# Designing a minibinder for GldH

The target is the gliding motility lipoprotein GldH from Portibacter.

Target sequence: MRKWIGFSLLVFLIACNNDVYYKQSYAIPSSGWEYDTPATFEFNVDDLETYFDLILDVDHSIDYVYENTYVKIHTTFPSGEKITDQVSLQLADDLDQWEGKCSGTNCTVSILLQNRVFFKEAGKHIIEIEQFNRVEPLMGINSLELKIVNAEK

Starting binder: QLLPVKNPSAPPQRPRAAELGLLSPEERRLYREEFDAWFKKFQRRFFTNEDGYNILGDSYFDDDDDEQ

The predicted pose of the binder on its target:
């Protein structure tokens, strides 16, 4: 059955990054990013002894009309504690040039959400990223990808 | 078509230079004044730096390696 060929290709792409502890993509609908549809990422932590970085890859249209996008990031820890941060994801630099790598009609920028930390709790973590801009739907954000990678190097 | 303002408590986004060029000089001045006022009020919540945003919170920093 051809499903195995597609799955094998996906696994092969993942295997090209040996430092990746977790990676998950969230596609934003082509109709735009609404307030009520946060990008949601769930991961289990069983390693409290490795330093990690948390990286967000933002894929956006080259025609995106703002230099940034504001988000709220909600983190729910295994204990049930929840924290919320408001951040500006910078997509263009001070010279109005895209920070990311652009190919055709899209750009992808890697944004460091957390630098070099041990996780303090084992178990399920949930990160929810909601758009926090003055327009709804927000057009031109195509996908978010959360990566957790080893920071030891 | 004008997009409705859905969340007036949200910060004003920074338009690309081309989009700013569509505004009159007075409109650009008012935008900058509104952004500066908002940024001053909420600066402590936005860590726009090259080292990261620290989204897991201050308790997840390894402060023991850095002396105050």
């Amino acid at each position: 059955m051809r499903k195995w060929i597609g799955f094998s290709l996906l696994v092969f792409l993942i295997a090209c990054n040996n430092d990746v502890y977790y990676k998950q993509s969230y596609a934003i609908p082509s109709s735009g990013w609404e307030y009520d549809t946060p990008a949601t990422f769930e991961f289990n932590v069983d390693d409290l002894e490795t330093y990690f970085d948390l990286i967000l890859d933002v894929d956006h249209s080259i025609d995106y009309v703002y230099e940034n996008t504001y988000v709220k990031i909600h983190t729910t820890f295994p204990s049930g504690e929840k924290i919320t941060d408001q951040v500006s994801l910078q997509l263009a630099d001070d010279l109005d040039q895209w920070e990311g790598k652009c190919s055709g009609t899209n750009c992808t920028v890697s944004i460091l959400l957390q630098n070099r930390v041990f996780f303090k709790e084992a178990g399920k973590h949930i990160i929810e990223i909601e758009q926090f801009n003055r327009v709804e739907p927000l057009m031109g954000i195509n996908s978010l990808e959360l990566k957790i990678v080893n920071a030891e190097k | 078509q004008l997009l409705p303002v859905k969340n007036p408590s949200a910060p004003p986004q920074r338009p690309r230079a081309a989009e700013l060029g569509l505004l009159s000089p007075e409109e650009r001045r008012l935008y900058r004044e509104e952004f500066d006022a908002w940024f001053k009020k909420f600066q402590r919540r936005f860590f726009t730096n090259e080292d990261g945003y620290n989204i897991l919170g201050d308790s997840y920093f390894d402060d023991d390696d850095d002396e105050q």

All structures and binding outcomes here are computed predictions, with no affinity measurements behind them.

## The binder's two contact loops

Q: Binder Ser9 only grazes target Phe132, while binder Gln13 hydrogen-bonds to target Tyr64 and Asn133 and lies against Tyr66 and Tyr70. What does S9V+Q13E do?

A: The candidate is predicted to bind more weakly than the starting design, which remains the running best. No reliable pose emerges. Glutamate may fit poorly because it adds charge and loses the amide's hydrogen-bond donor, though S9V could also contribute.

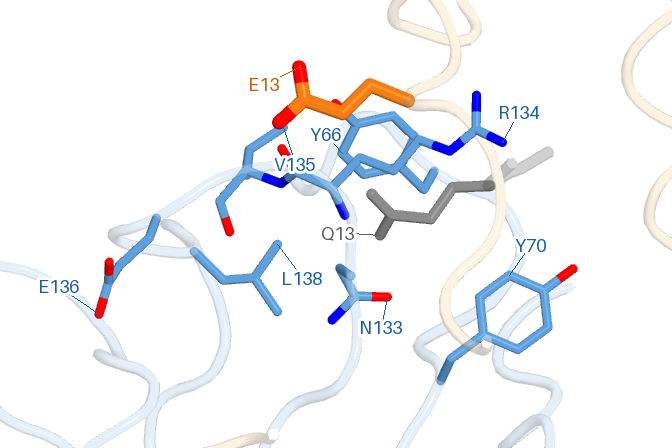
Q13E overlaid on the earlier pose, with the old side chain gray, the new one orange, and target residues including Tyr66, Tyr70 and Asn133 blue. The close-ups each come from a single predicted structure, whose polar contacts are dashed; the text goes by what most predictions agree on, which may be fewer bonds.

Q: Binder Lys6 touches target Tyr35 and Glu136 and shares a backbone hydrogen bond with Arg134. Binder Tyr53 rests on target Val87, Ile111 and Leu113 and hydrogen-bonds to the Ser88 backbone. How does K6M+Y53W fare?

A: Predicted affinity decreases, and the binder cannot be placed with confidence. Tryptophan's bulk and lack of a hydroxyl might be responsible, as might the loss of lysine's charge.

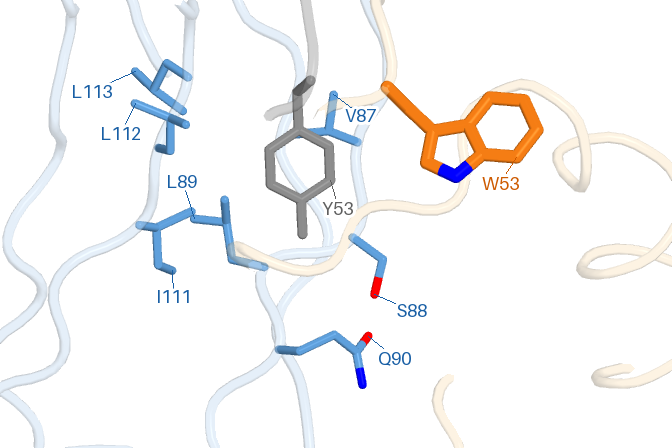
Y53W overlaid on the earlier pose, near target Val87, Ser88 and Leu113.

Q: Binder Phe46 contacts target Tyr70, Gln86 and Ser88, while binder Phe47 has no lasting partner. What happens with F46P+F47E?

A: The pair is predicted to stabilize the complex, giving a new running best. Pro46 meets a different patch, target Leu112 and Leu113, and Glu47 brushes target Asn115. Binder Val5, Asn7 and Ala10 gain contacts with target Arg134. Proline's rigidity may favor a different loop path, but neither mutation is tested alone.

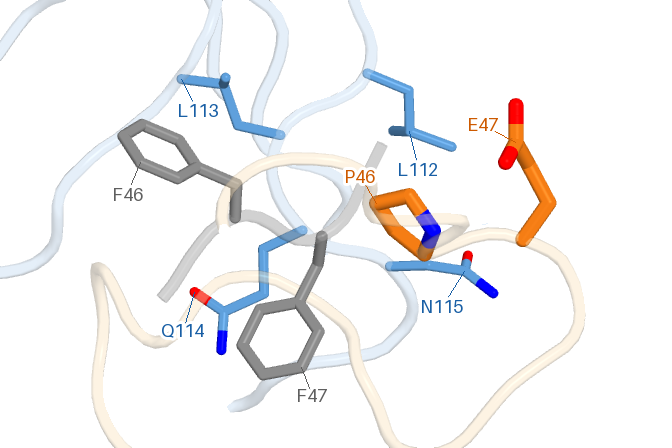
F46P+F47E beside target Leu112 through Asn115, with the old binder overlaid on the new pose.

Q: Binder Leu3 leans on target Val135, and binder Gln13 now also hydrogen-bonds to the backbone of target Asn68. What about L3Y+Q13R?

A: The predicted effect is strongly negative, with no dependable pose. Both replacements of Gln13 carry a charge, hinting that its site prefers a neutral amide, although each comes with another mutation.

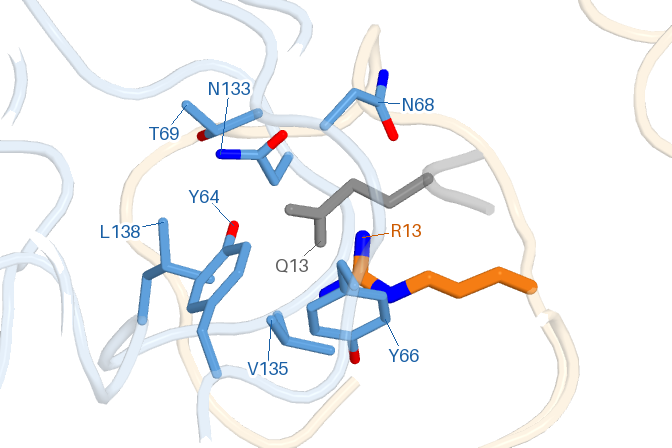
Q13R overlaid on the earlier pose, among target Tyr64, Tyr66, Asn68 and Asn133.

## Around target Val65, Tyr66 and Asp96

Q: Binder Pro4 skims target Arg134 and Val135, and binder Pro15 skims target Val65, Tyr66 and Glu67. What follows from P4A+P15I?

A: This candidate is predicted to bind more tightly and becomes the running best. Ala4 remains peripheral, but Ile15 settles against target Tyr66, which also gains a hydrogen bond with the backbone of binder Leu2. A branched hydrocarbon plausibly covers the aromatic ring better.

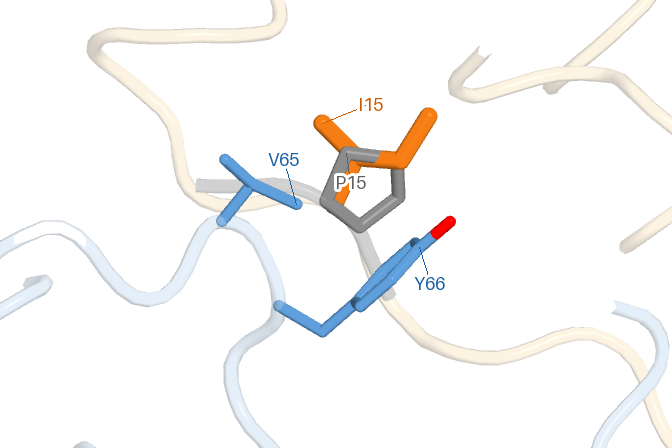
P15I beside target Val65 and Tyr66.

Q: With binder Ile15 against target Tyr66, what does the reversal I15P do by itself?

A: It is predicted to destabilize the complex, so Ile15 stays. Proline still contacts target Tyr66, but binder Leu2 loses its hydrogen bond there and its contact with target Val65. Because Ala4 is unchanged, this comparison shows a predicted benefit from isoleucine itself.

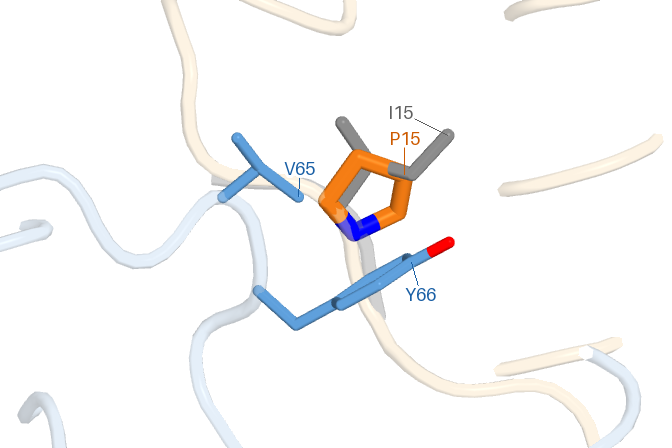
I15P beside target Val65 and Tyr66.

Q: Binder Arg16 forms a salt bridge with target Asp96 and lies along Val65, Tyr66, Glu67 and Trp98. Binder Tyr53 now rests on target Asp85 and Val87. How does R16L+Y53I compare?

A: Predicted affinity decreases sharply, and no trustworthy pose results. Leucine cannot form the salt bridge, a likely cost, though losing the tyrosine ring may matter too.

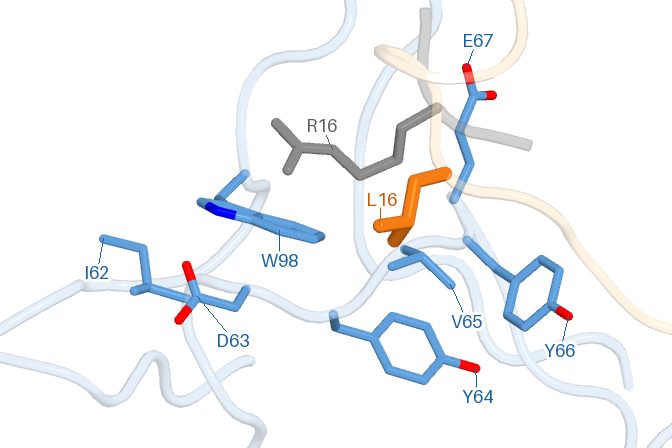
R16L overlaid on the earlier pose, near target Val65, Glu67 and Trp98.

Q: Binder Arg16 pairs with target Asp96, whereas binder Phe61 makes no persistent contact. What comes of R16F+F61Y?

A: The candidate is predicted to bind much more weakly. Phe16 keeps arginine's neighbors but lacks its salt bridge, and binder Gln13 loses hydrogen bonds to target Tyr64 and Asn68. Tyr61 just reaches target Tyr51 and Phe118. Packing probably cannot replace positive charge at this acidic site, although F61Y is not ruled out.

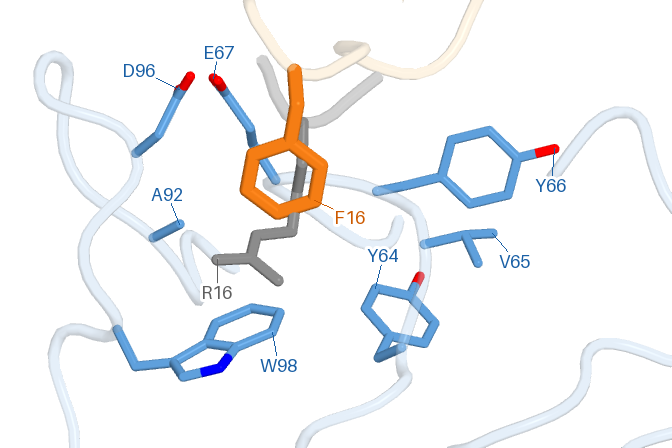
R16F among target Tyr66, Glu67, Asp96 and Trp98.

Q: Binder Arg14 makes a salt bridge and a backbone hydrogen bond with target Glu67. In the binder's first helix, the Ala18 backbone bonds to target Asp96. What does R14H+A18H bring?

A: The predicted effect is negative. Both histidines preserve the backbone bonds, but the salt bridge disappears, and binder Gln13 again loses hydrogen bonds. Shorter and mostly neutral, histidine is probably a poorer partner for target Glu67.

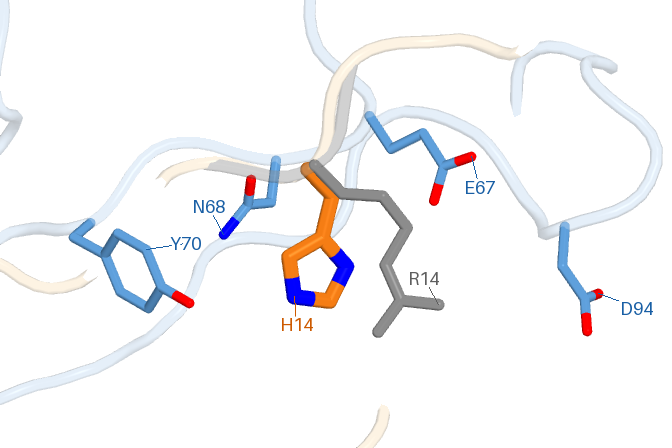
R14H near target Glu67, Asn68, Tyr70 and Asp94.

Q: Binder Glu19, in the same helix, sits against target Val65. What is the effect of E19M?

A: Predicted affinity increases, and Met19 joins the running best. It contacts target Asp63 as well as Val65. Methionine likely suits the valine's nonpolar surface while removing a negative charge from an acidic neighborhood.

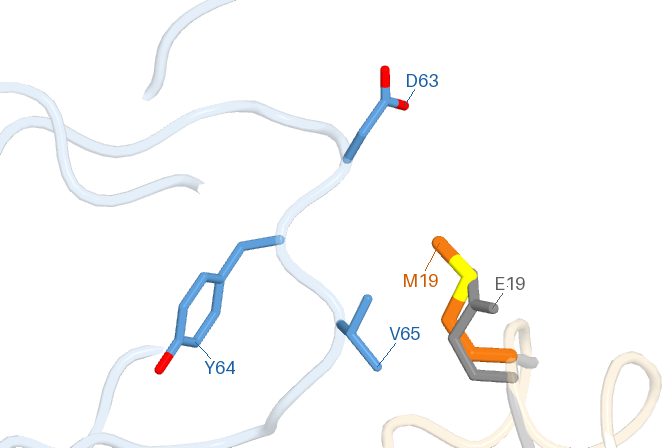
E19M beside target Asp63, Tyr64 and Val65.

## Along the target's loops and strands

Q: Binder Lys6 shares a backbone hydrogen bond with target Arg134, which also forms a salt bridge with Glu34 in the binder's second helix. Where does K6D+E34Q lead?

A: Predicted affinity is about the same, and the running best is retained. Gln34 hardly reaches target Arg134, while Asp6 keeps its backbone bond and adds a hydrogen bond to the backbone of target Glu136. Either the salt bridge contributes little, or gain and loss cancel.

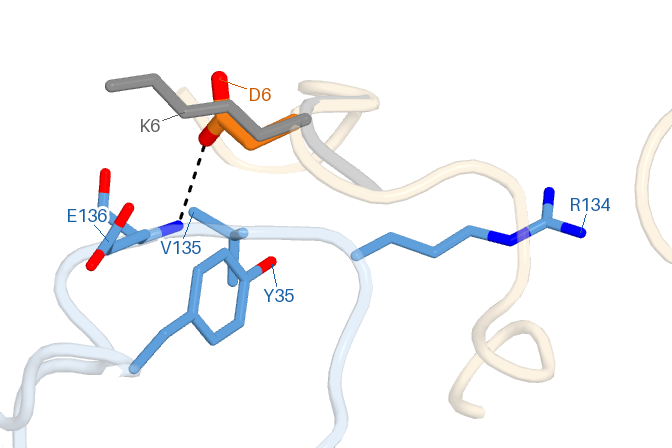
K6D near target Tyr35, Arg134, Val135 and Glu136.

Q: Binder Pro12 touches target Arg134 and bonds through its backbone to Tyr70. The backbone of binder Gly57 bonds to target Gln114. What happens with P12Q+G57S?

A: The pair is predicted to destabilize the complex greatly, leaving the pose uncertain. Proline restricts a backbone and glycine permits unusual turns, so either replacement could disturb a loop's shape.

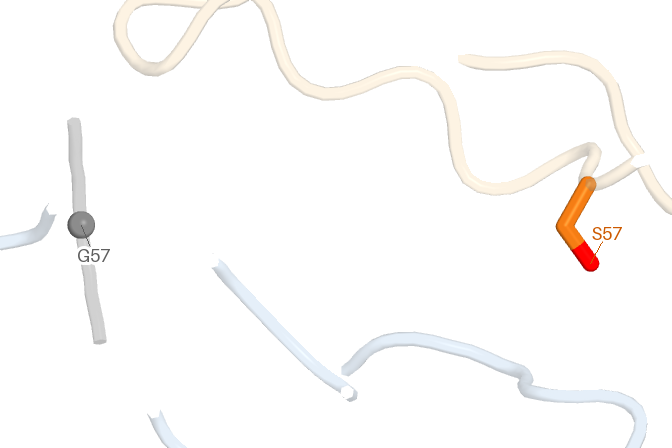
G57S overlaid on the earlier pose, with no target residue close enough to draw.

Q: Binder Leu2 contacts target Val65 and Tyr66, while binder Leu56 nestles against target Leu54, Val117 and Phe119. How does L2M+L56Q fare?

A: It is predicted to bind far more weakly, without a convincing pose. Placing a polar amide in a hydrophobic patch seems the likelier cause, though L2M may add to it.

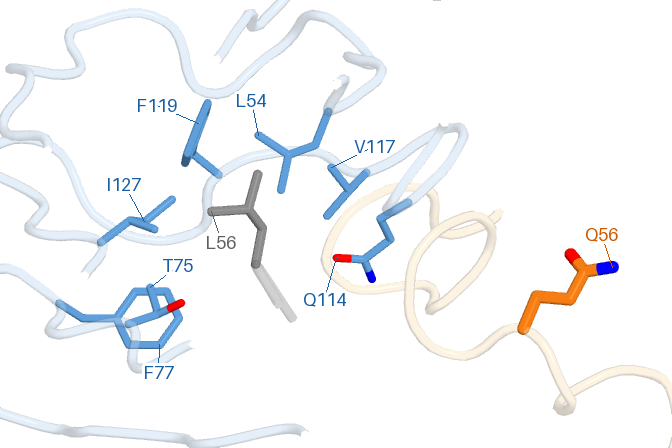
L56Q overlaid on the earlier pose, near target Leu54, Val117 and Phe119.

Q: Binder Arg16 still pairs with target Asp96, lies against Trp98 and now hydrogen-bonds to the Tyr64 backbone. What does R16K alone do?

A: Predicted affinity decreases steeply. Lys16 retains only a glancing contact with target Val65. Positive charge appears insufficient: the site probably needs arginine's reach and its flat guanidinium group, which can pack and donate hydrogen bonds at once.

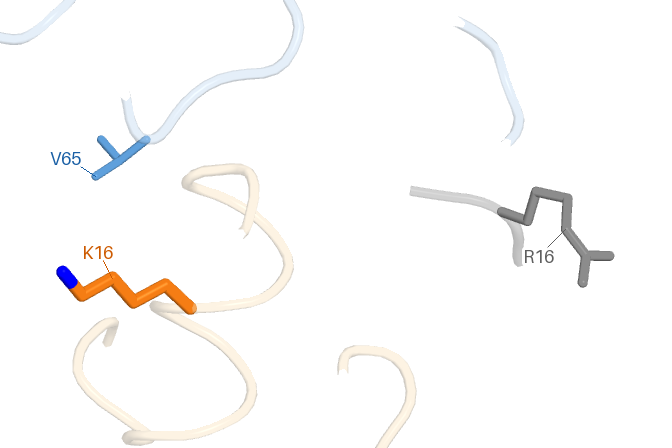
R16K near target Val65, with the old binder overlaid on the new pose.

Q: Binder Lys6 has its backbone bond to target Arg134, and binder Ile15 covers target Tyr66. What about K6D+I15L?

A: The predicted effect is strongly negative. Asp6 again bonds to target Glu136 and Leu15 still meets target Tyr66, but binder Ala18 loses its bond to target Asp96. Since K6D appeared earlier in a neutral pair, suspicion falls on leucine's different branching, without proof.

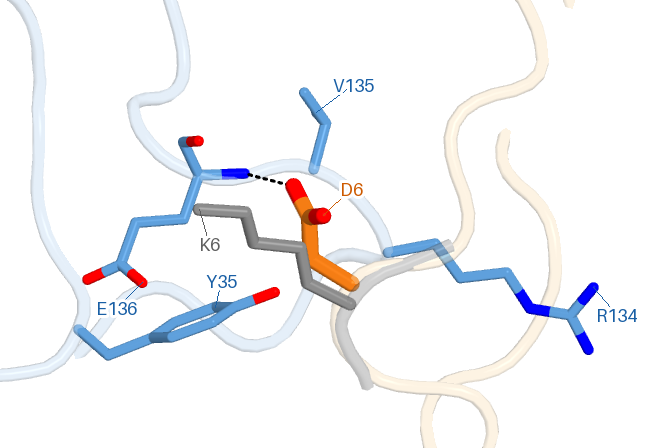
K6D alongside target Tyr35 and Arg134 through Glu136.

Q: Binder Leu2 lies on target Val65, with its backbone bonded to target Tyr66. How does L2I compare?

A: The candidate is predicted to bind more weakly. Ile2 makes the same contacts, so they do not explain the difference.

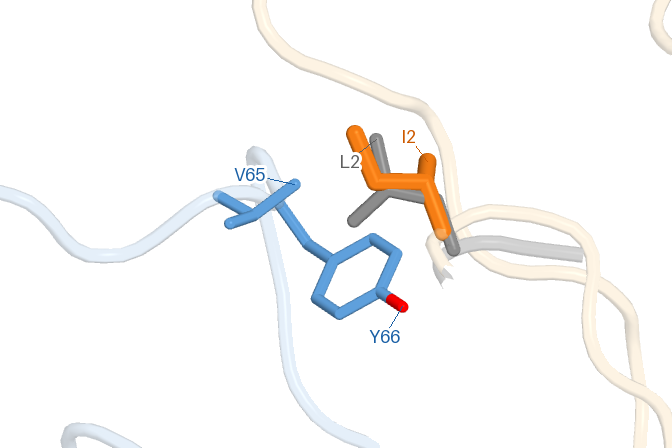
L2I beside target Val65 and Tyr66.

Q: Phe61, in the binder's tail, has no consistent target partner. What does F61P do?

A: It is predicted to destabilize the complex severely, and the binder has no reliable placement. The old contacts offer no explanation. Proline might distort the nearby binding loop by constraining the backbone and removing its amide hydrogen.

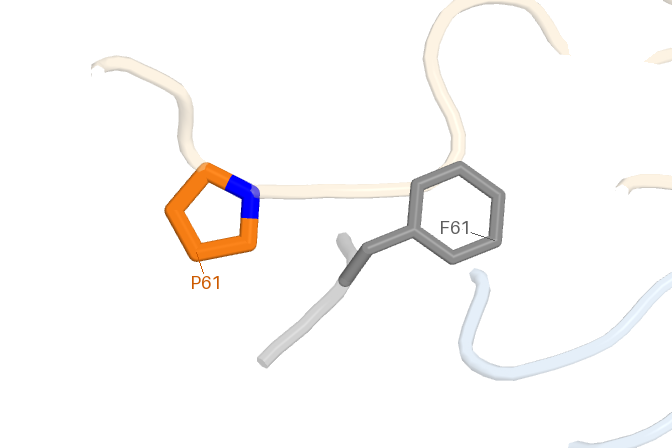
F61P overlaid on the earlier pose, with no target residue near enough to show.

Q: Binder Ala18 bonds through its backbone to target Asp96, while binder loop residue Thr48 has no stable contact. What follows from A18S+T48D?

A: The predicted effect is positive, and both mutations enter the running best. Ser18 hydrogen-bonds to target Asp96 through its side chain, while Asp48 finds no steady partner. The small hydroxyl is a plausible source of the gain, though T48D could act indirectly.

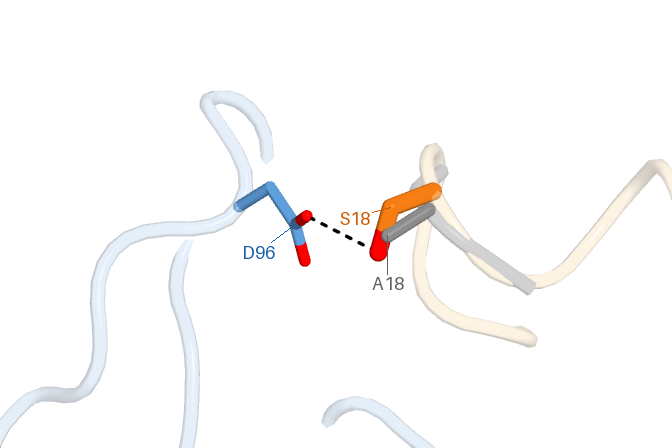
A18S beside target Asp96.

Q: Binder Ser9 lightly touches target Phe132, and binder Leu56 sits against target Leu54, Val117 and Phe119. What comes of S9N+L56F?

A: Predicted affinity decreases greatly, so neither is kept. Asn9 stays peripheral. Phe56 extends its packing to target Thr75, Phe77 and Gln114, but binder Glu47 loses hold of target Tyr70. The larger ring may shift the loop, although S9N could share the blame.

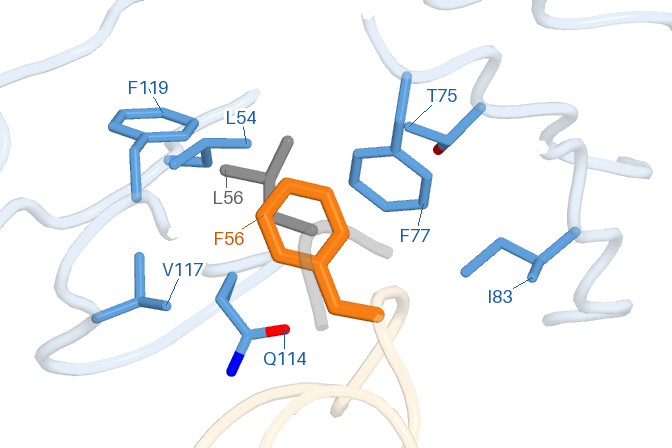
L56F among target Leu54, Thr75, Phe77, Val117 and Phe119.

## The whole interface

The best design overall carries P4A+P15I+A18S+E19M+F46P+F47E+T48D. It is predicted to bind far more tightly than the starting design, with a confidently modelled interface.

Final binder: QLLAVKNPSAPPQRIRASMLGLLSPEERRLYREEFDAWFKKFQRRPEDNEDGYNILGDSYFDDDDDEQ

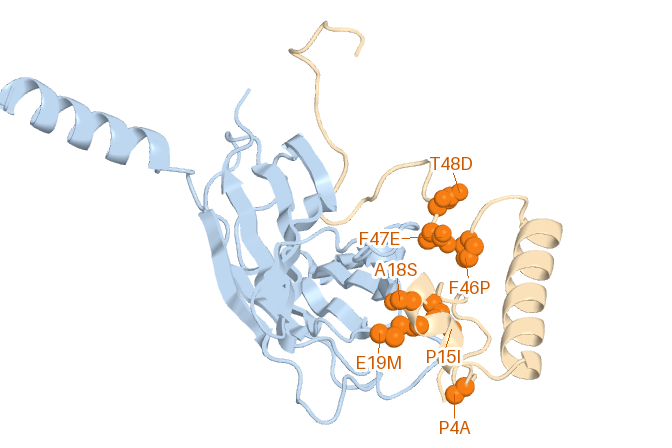
The final complex, with the target pale blue, the binder pale orange, and side chains that differ from the start as orange spheres.

The predictions favor a binder loop that follows target Tyr64 through Tyr70 and presents Arg16 to target Asp96 and Trp98. Single mutations support arginine at binder position 16, leucine at 2, isoleucine at 15 and methionine at 19, the last three offering nonpolar surfaces to target Val65 and Tyr66. Paired mutations suggest, less firmly, a neutral amide at binder position 13, arginine at 14 and a small hydroxyl at 18.

Along the target's strands, the predictions favor binder Tyr53 on target Val87, binder Leu56 in the hydrophobic patch around target Leu54 and Phe119, and the binder pair Pro46 and Glu47. This evidence also comes from paired mutations.

In the binder, the predictions argue against replacing Arg16, even with lysine, and against proline at 61. More tentatively, they disfavor charge at 13, a polar or bulkier residue at 56, and changing Pro12 and Gly57 together.